Mutating a nanobody against ureidoglycolate hydrolase

The target is ureidoglycolate hydrolase from Pseudomonadota.

Target sequence: MTSESARLAGEVTVIQLTVEAATPEALAPFGAVIGRQAPVTPVSVDFYKGAVKMSYPARFVCDHPVEVTLAQMDRRAGEVRYMERHFQHTQSFLPLAGKPFVAVMAPPSDGDLPDLSQVRAFRFDGTAGFAMHLGTWHEFPFAVEDGTDLVVLLSSQTGYDLKAKDAVTEEAHGPDLDKKDIVARTGNVFRFELS

Starting nanobody, numbered sequentially rather than by an antibody scheme: QVQLVESGGGLVQAGGSLRLSCAASGFSVDNASAHWYRQAPGKEREWVAAILLGVGASHYADSVKGRFTISRDNAKNTVYLQMNSLKPEDTAVYYCNVKAYDDGGLLSDYWGQGTQVTVSS

The two are predicted to dock like this:
């Protein structure tokens, strides 16, 4: 039996990810940090005698109505089977209550799949959000604690693309969304420790 | 100023090939995408293919996968759709669409005028 035949018969290789701190420098290939640690200077306008300082750490790019959604997350197994990317918006995650979460991502790739050697897991401490670049590969964030809430900014097109998902593979391919079964396509699954 | 000009449509026999071009300039390729859509008479506009202009990643509607290839040449400010193994069902007006910031930094959704592709049996 060849390696390919064994993989088709359900054998899967586990890639263990180390969970890294979510710093602006480490995250730059994936997107922009939204928070005080973002490497941007507030605009120099004197709002309310300095009581309000505004900066533009990220830009939300979207071609359709923006959906402002609430994701109410409980802890789940730190395992990544599917990864997705967006062609029409810079999907963003904003924590509501200062609770940590883990984002698993790969930089935009020019190919049909993420570069598996570039998949990373980042722990956000709840004080900052994140706006992904167009094409950043990702899975939905993972709660470290039950009852972790995120505001998610996304395109209304994503919902339409998900409704057209393949019933067998659960992949979705539309004008915005490209969601792929990484295990089925590569024989690899990512795992990491939530903490 | 963003400008989109489509070309390359025409009449072709089934099994033939055409290459569509979309001259698309006046924007930063970073965080920009291009798409081809098509619309047949009496039908809704249908997404065909997408490309991220920065990294060059592409993907396709199932109905064209393996037959059509989207590509870009940023030096020439041009997006292409290579259409092979054409079928009568591919008959439509094809539209180029770019989603990008213009020179003023405003997010804009740009559409071309469309180019007719007719595939005869």
């Amino acid at each position: 039996m060849t390696s390919e035949s064994a993989r088709l018969a359900g054998e899967v290789t586990v890639i263990q990810l180390t969970v890294e701190a979510a710093t602006p420098e480490a995250l730059a290939p994936f997107g922009a940090v939204i928070g005080r640690q973002a490497p941007v200077t507030p605009v120099s306008v004197d709002f309310y005698k300095g009581a309000v300082k505004m900066s533009y750490p990220a830009r939300f790019v979207c071609d359709h109505p923006v959906e402002v959604t609430l994701a109410q997350m409980d802890r789940r197994a730190g395992e990544v089977r599917y990864m997705e990317r967006h062609f029409q918006h810079t999907q963003s995650f904003l924590p509501l209550a200062g609770k940590p979460f883990v984002a698993v991502m790969a930089p935009p790739s020019d190919g049909d799949l993420p570069d598996l050697s570039q998949v990373r897991a980042f722990r956000f401490d709840g004080t900052a959000g994140f706006a992904m670049h167009l094409g950043t590969w990702h899975e939905f964030p993972f709660a470290v604690e039950d009852g972790t809430d995120l505001v998610v900014l996304l395109s209304s097109q994503t919902g339409y693309d998900l409704k057209a998902k393949d019933a067998v593979t659960e992949e979705a391919h539309g004008p915005d969304l490209d969601k792929k079964d990484i295990v089925a396509r590569t024989g690899n699954v990512f795992r990491f420790e939530l903490s | 100023q963003v400008q989109l000009v489509e070309s390359g449509g025409g009449l072709v026999q089934a099994g033939g090939s055409l290459r569509l071009s979309c001259a698309a300039s006046g924007f930063s390729v970073d965080n920009a995408s291009a798409h081809w859509y098509r619309q047949a008479p009496g039908k809704e506009r249908e997404w065909v293919a997408a490309i991220l202009l920065g990294v060059g990643a592409s993907h396709y509607a199932d109905s064209v996968k393996g037959r059509f290839t989207i590509s870009r040449d940023n030096a020439k400010n041009t997006v292409y759709l290579q259409m092979n193994s054409l079928k009568p069902e591919d008959t439509a007006v094809y539209y180029c669409n770019v989603k990008a910031y213009d020179d003023g930094g405003l997010l804009s959704d740009y559409w071309g005028q469309g180019t007719q592709v007719t595939v005869s049996s």

All structures and outcomes here are computed predictions that have not been tested experimentally.

1. H59Y, in CDR2, is predicted to weaken binding relative to the starting design, our first reference. The binder's His59 lies against target Phe87 and Asp178 and hydrogen-bonds to the backbone of Gly174. With tyrosine there, the nanobody cannot be placed confidently, which suggests that the longer ring fits this site poorly.

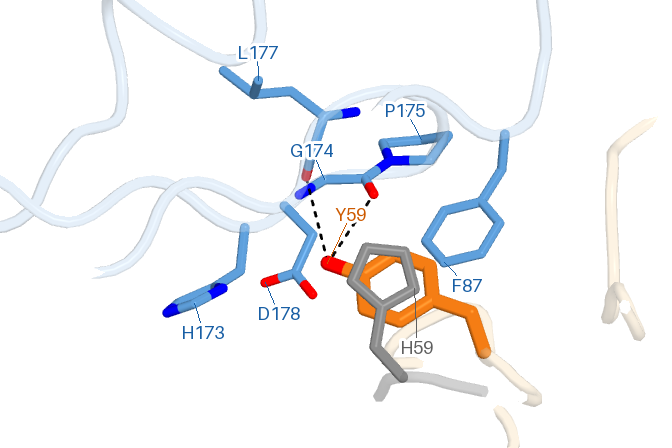
H59Y, with the old side chain in gray, the new one in orange, and target Phe87, His173, Gly174, Pro175, Leu177 and Asp178 in blue. Only one of the repeated predictions is pictured each time, with dashes for its possible hydrogen bonds; the text goes by what most predictions agree on, which may be fewer bonds.

2. N31E, in CDR1, leaves predicted binding about the same. Asn31 rests against target Leu134, whereas the glutamate only grazes it. A carboxylate has little to gain beside a leucine, and loosening this contact seems to cost little. The reference keeps Asn31.

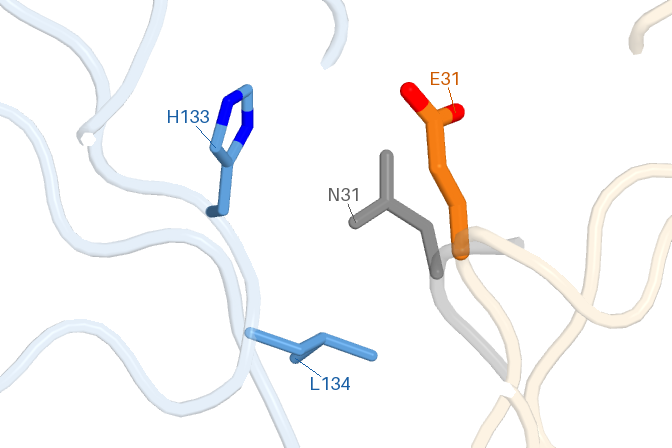
N31E beside target His133 and Leu134.

3. The CDR2 variant G56R is inferior by the score. Gly56 just brushes target Asp110, so an arginine might seem to have a salt bridge within reach, yet the variant has no reliable docking. Possibly the loop needs the backbone freedom of glycine.

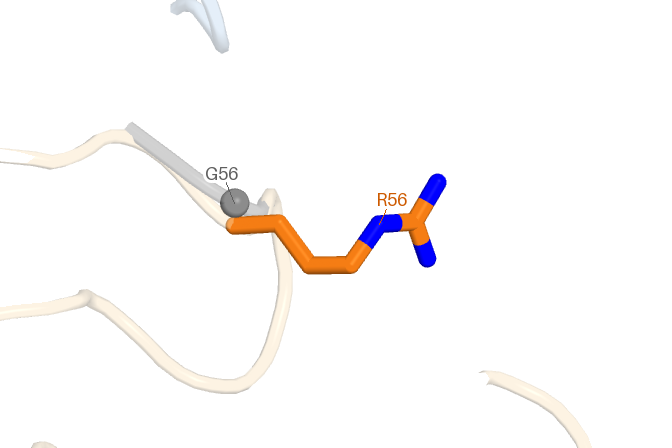
G56R, with no target residue near enough to be drawn.

4. S33E, in CDR1, is predicted to diminish binding sharply. Ser33 hydrogen-bonds to the backbone of target Phe87, and with glutamate the binding mode becomes uncertain. The likely difficulty is burying a longer, charged side chain near the target's nonpolar Phe87 and Leu134.

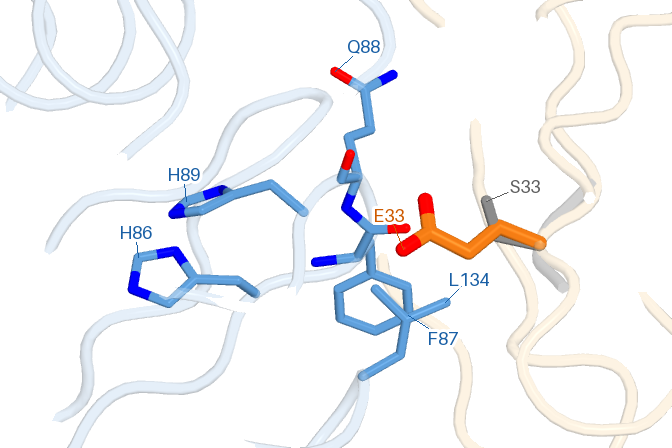
S33E laid onto the reference pose, with target His86, Phe87, Gln88, His89 and Leu134.

5. With L52V, in CDR2, predicted binding is essentially unchanged. Valine reaches target Phe87 and Leu134 as leucine does, although the binder's Ala57 loses contact with target Asp110. This hydrophobic patch apparently accepts either aliphatic side chain, and Leu52 stays.

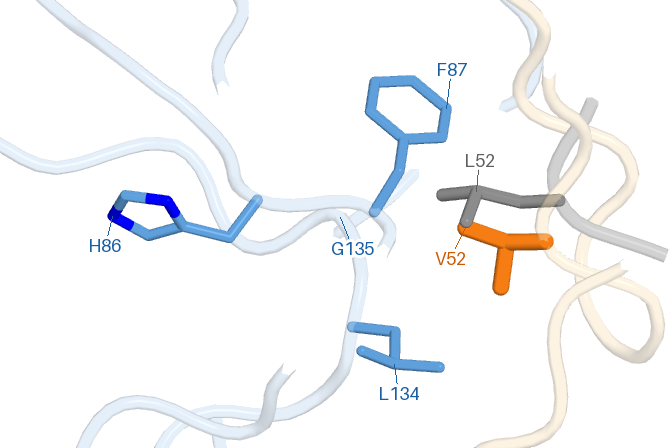
L52V with target His86, Phe87, Leu134 and Gly135.

6. A32L, in CDR1, is a predicted loss. Ala32 makes only glancing contact with target Leu134, and the leucine variant, instead of extending that contact, yields no trustworthy complex. The added bulk may disturb how the loop sits.

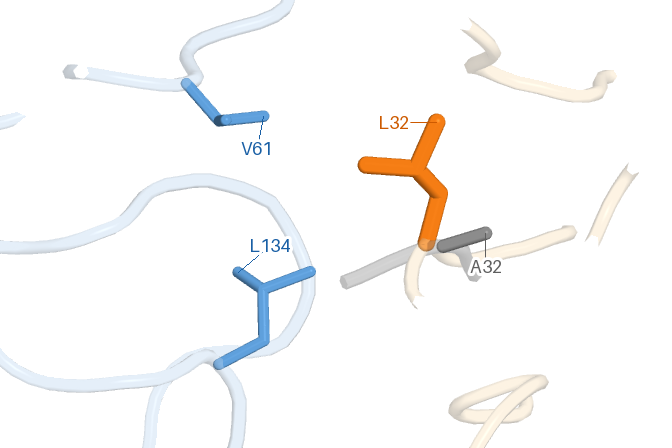
A32L near target Val61 and Leu134.

7. The A32V variant is predicted to bind more weakly than the reference. Alanine's light touch on target Leu134 again gives way to an uncertain placement. Since valine is smaller than leucine, the position seems to have little room beyond a methyl group.

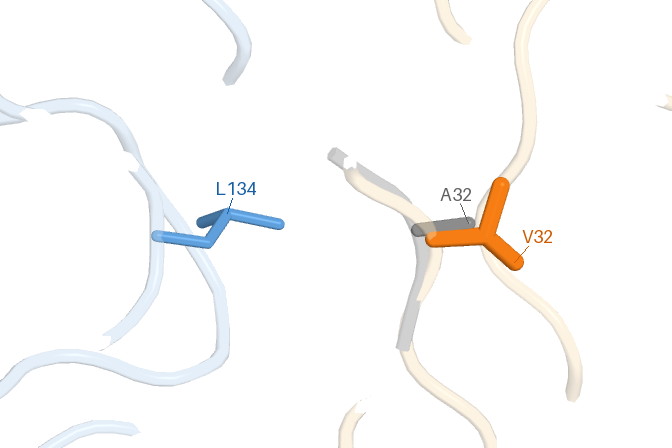
A32V next to target Leu134.

8. Y101D, in CDR3, is predicted to strengthen binding, and this variant becomes the reference. Tyr101 leans on target Val61, while the aspartate lies against target Arg59 and forms a salt bridge with it. An acid suits that basic neighbor, but the gain could come from removing the tyrosine as well as from pairing the charges.

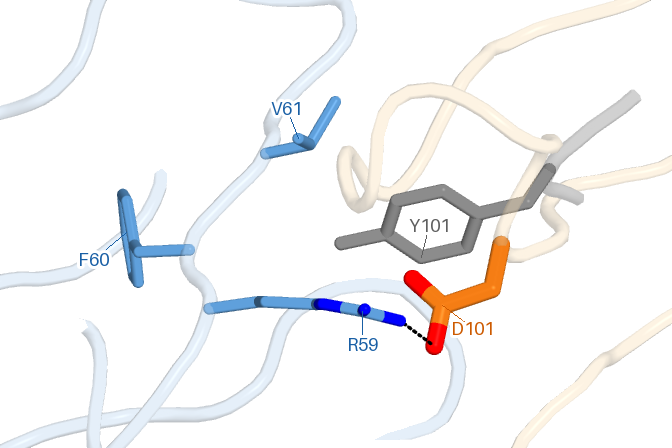
Y101D with target Arg59, Phe60 and Val61.

9. D101P is about level with the new reference by the score. Proline gives up the salt bridge to target Arg59 and makes no lasting contact of its own, but the binder's Leu106 now meets Arg59 and its Leu107 reaches target Leu134. Either this packing compensates, or the salt bridge matters less than being rid of the tyrosine. Asp101 is retained.

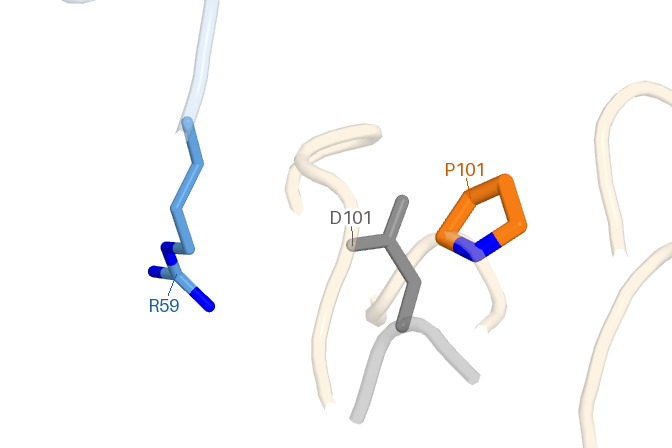
D101P beside target Arg59.

10. V55T, in CDR2, is predicted to diminish binding. Val55 sits against the target loop of Pro108, Ser109 and Asp110. Threonine keeps those contacts and adds a hydrogen bond to the Ser109 backbone, so the contacts alone do not explain the loss. Perhaps the bond fails to repay the cost of stripping water from the hydroxyl.

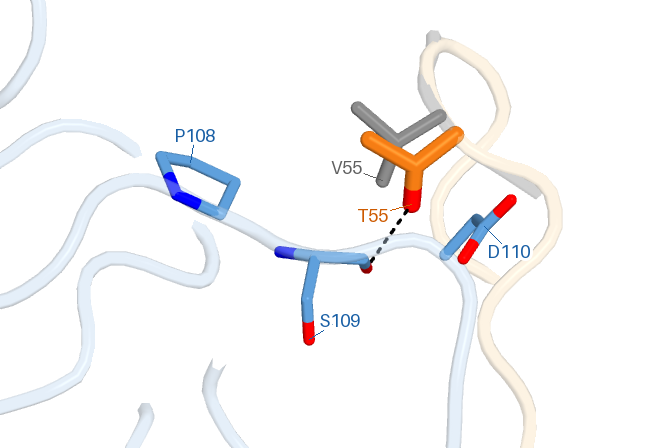
V55T against target Pro108, Ser109 and Asp110.

11. V55H is inferior to the reference by the score. Histidine still touches target Pro108 but loses Ser109 and Asp110. Taken with the threonine result, this suggests that the target loop prefers a compact, nonpolar partner.

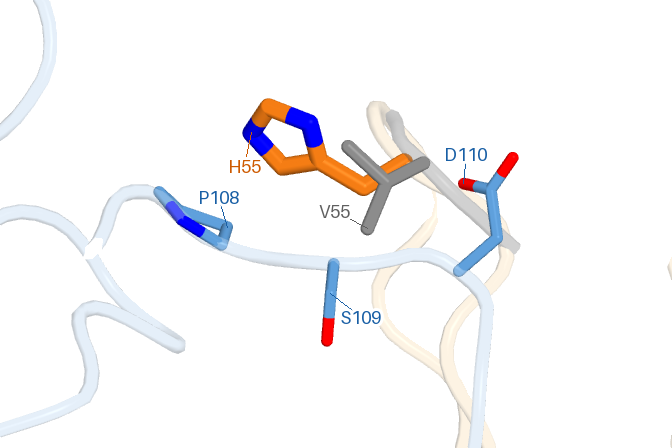
V55H with target Pro108, Ser109 and Asp110.

12. A32V, now made in the reference carrying Asp101, gives a large predicted loss. Ala32 still only skims target Leu134, and the valine variant again has no dependable docking. The change in CDR3 evidently does not make bulk at this CDR1 position acceptable.

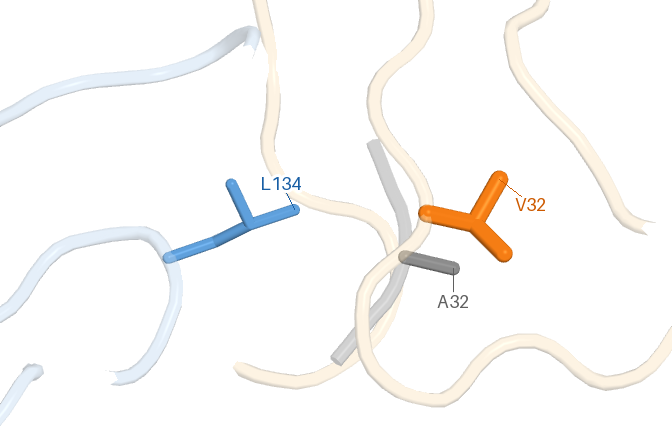
A32V in the Asp101 background, beside target Leu134.

13. S33V is predicted to boost binding and joins Y101D in the reference. Serine's hydrogen bond to the backbone of target Phe87 is exchanged for valine packing against Phe87 and Leu134, and the binder's His35 now bonds to that backbone instead. Binder Leu52 also gains contact with target Gly135, and the backbone of binder Tyr60 hydrogen-bonds to target His173. Against this, the binder's Lys99 and Asp109 leave target Asp63, and Asp101 loses its salt bridge to target Arg59. A small hydrophobic group probably matches this patch best, consistent with the poor result for glutamate.

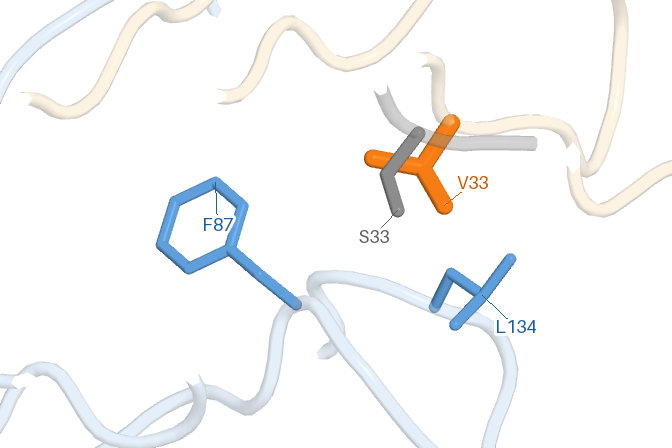
S33V with target Phe87 and Leu134.

14. The CDR2 variant A57L is predicted to bind far more weakly. Ala57 lies against target Asp110, and with leucine no convincing complex emerges. The two surfaces are probably too close here to accommodate a larger side chain.

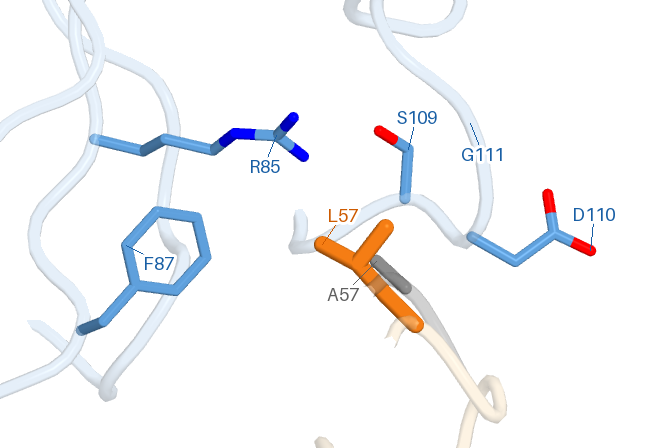
A57L among target Arg85, Phe87, Ser109, Asp110 and Gly111.

15. H59W is far inferior by the score. Tryptophan preserves histidine's contacts with target Phe87, His173 and Asp178, and even the hydrogen bond to the Gly174 backbone. The differences lie elsewhere: binder His35 stops packing against target Phe87 and binder Val55 leaves target Pro108, while binder Lys99 picks up target Leu134. These shifts do not obviously explain so large a drop, but together with the tyrosine result they suggest that a bigger ring strains the surrounding fit.

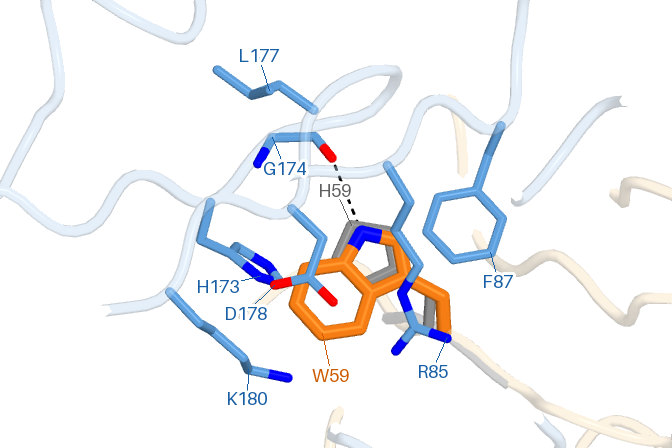
H59W with target Arg85, Phe87, His173, Gly174, Leu177, Asp178 and Lys180.

16. D103G, in CDR3, brings a large predicted gain and is carried forward. Asp103 has no persistent partner on the target, whereas Gly103 hydrogen-bonds through its backbone to target Arg59, and the nanobody shifts its pose. Binder Asn31 trades its contact with target His133 and its bond to the Leu134 backbone for packing against Val61 and Leu134. Binder His35 gains a hydrogen bond to target Gln88, and binder Val33 loses touch with Leu134. Glycine may allow a loop conformation that aspartate disfavors, though that effect cannot be separated from removal of the charge.

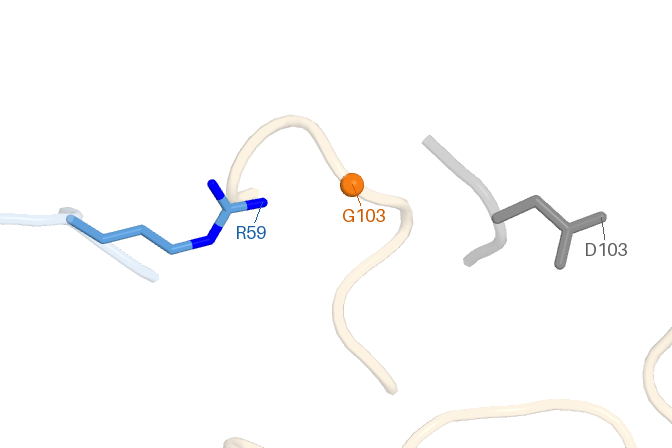
D103G beside target Arg59, with the old binder laid onto the new pose.

The best design overall carries S33V, Y101D and D103G. It is predicted to bind much more tightly than the starting nanobody, and its interface is modelled with confidence.

Final sequence: QVQLVESGGGLVQAGGSLRLSCAASGFSVDNAVAHWYRQAPGKEREWVAAILLGVGASHYADSVKGRFTISRDNAKNTVYLQMNSLKPEDTAVYYCNVKADDGGGLLSDYWGQGTQVTVSS

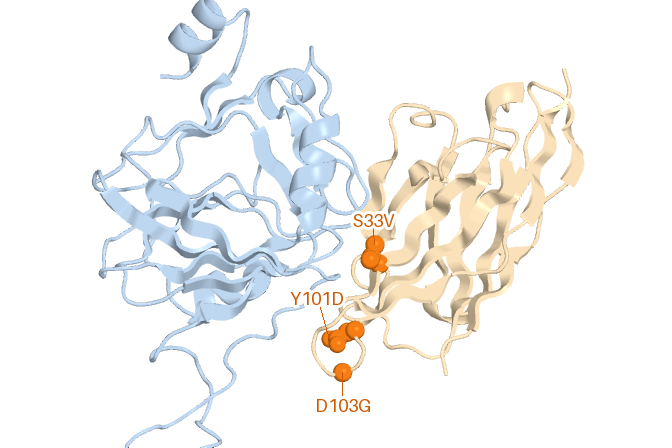
The whole final complex, with the target in pale blue, the binder in pale orange and the side chains that differ from the start as orange spheres.

The predictions favor a binder that covers target Phe87 and Leu134 with small to medium nonpolar side chains. Binder Val33, Ala50, Leu52 and Ala57 all meet Phe87, and position 52, which also reaches Leu134, accepts valine too. Beside them, the binder's His35 hydrogen-bonds to target Gln88, its Trp47 covers the target loop from His173 to Pro175, and its His59 bonds to that loop's backbone. Of the residues tried at binder position 55, valine best suits target Pro108 and Ser109.

In CDR3, the predictions favor glycine at 103 and aspartate or proline over tyrosine at 101. In the final model, Asp101 and Gly103 engage target Arg59, while binder Gly105 and Leu107 pair backbone to backbone with target Cys62. The Leu107 side chain and its neighbor Leu106 add packing along the target's stretch from Val61 to His64.

The changes to avoid in the binder, by these predictions, are added bulk at Ala32 or Ala57, arginine at Gly56, glutamate at 33, polar replacements for Val55 and larger rings at His59. An extra hydrogen bond or a bigger hydrophobic group is no guarantee of a predicted gain, as this surface appears to reward close fit more.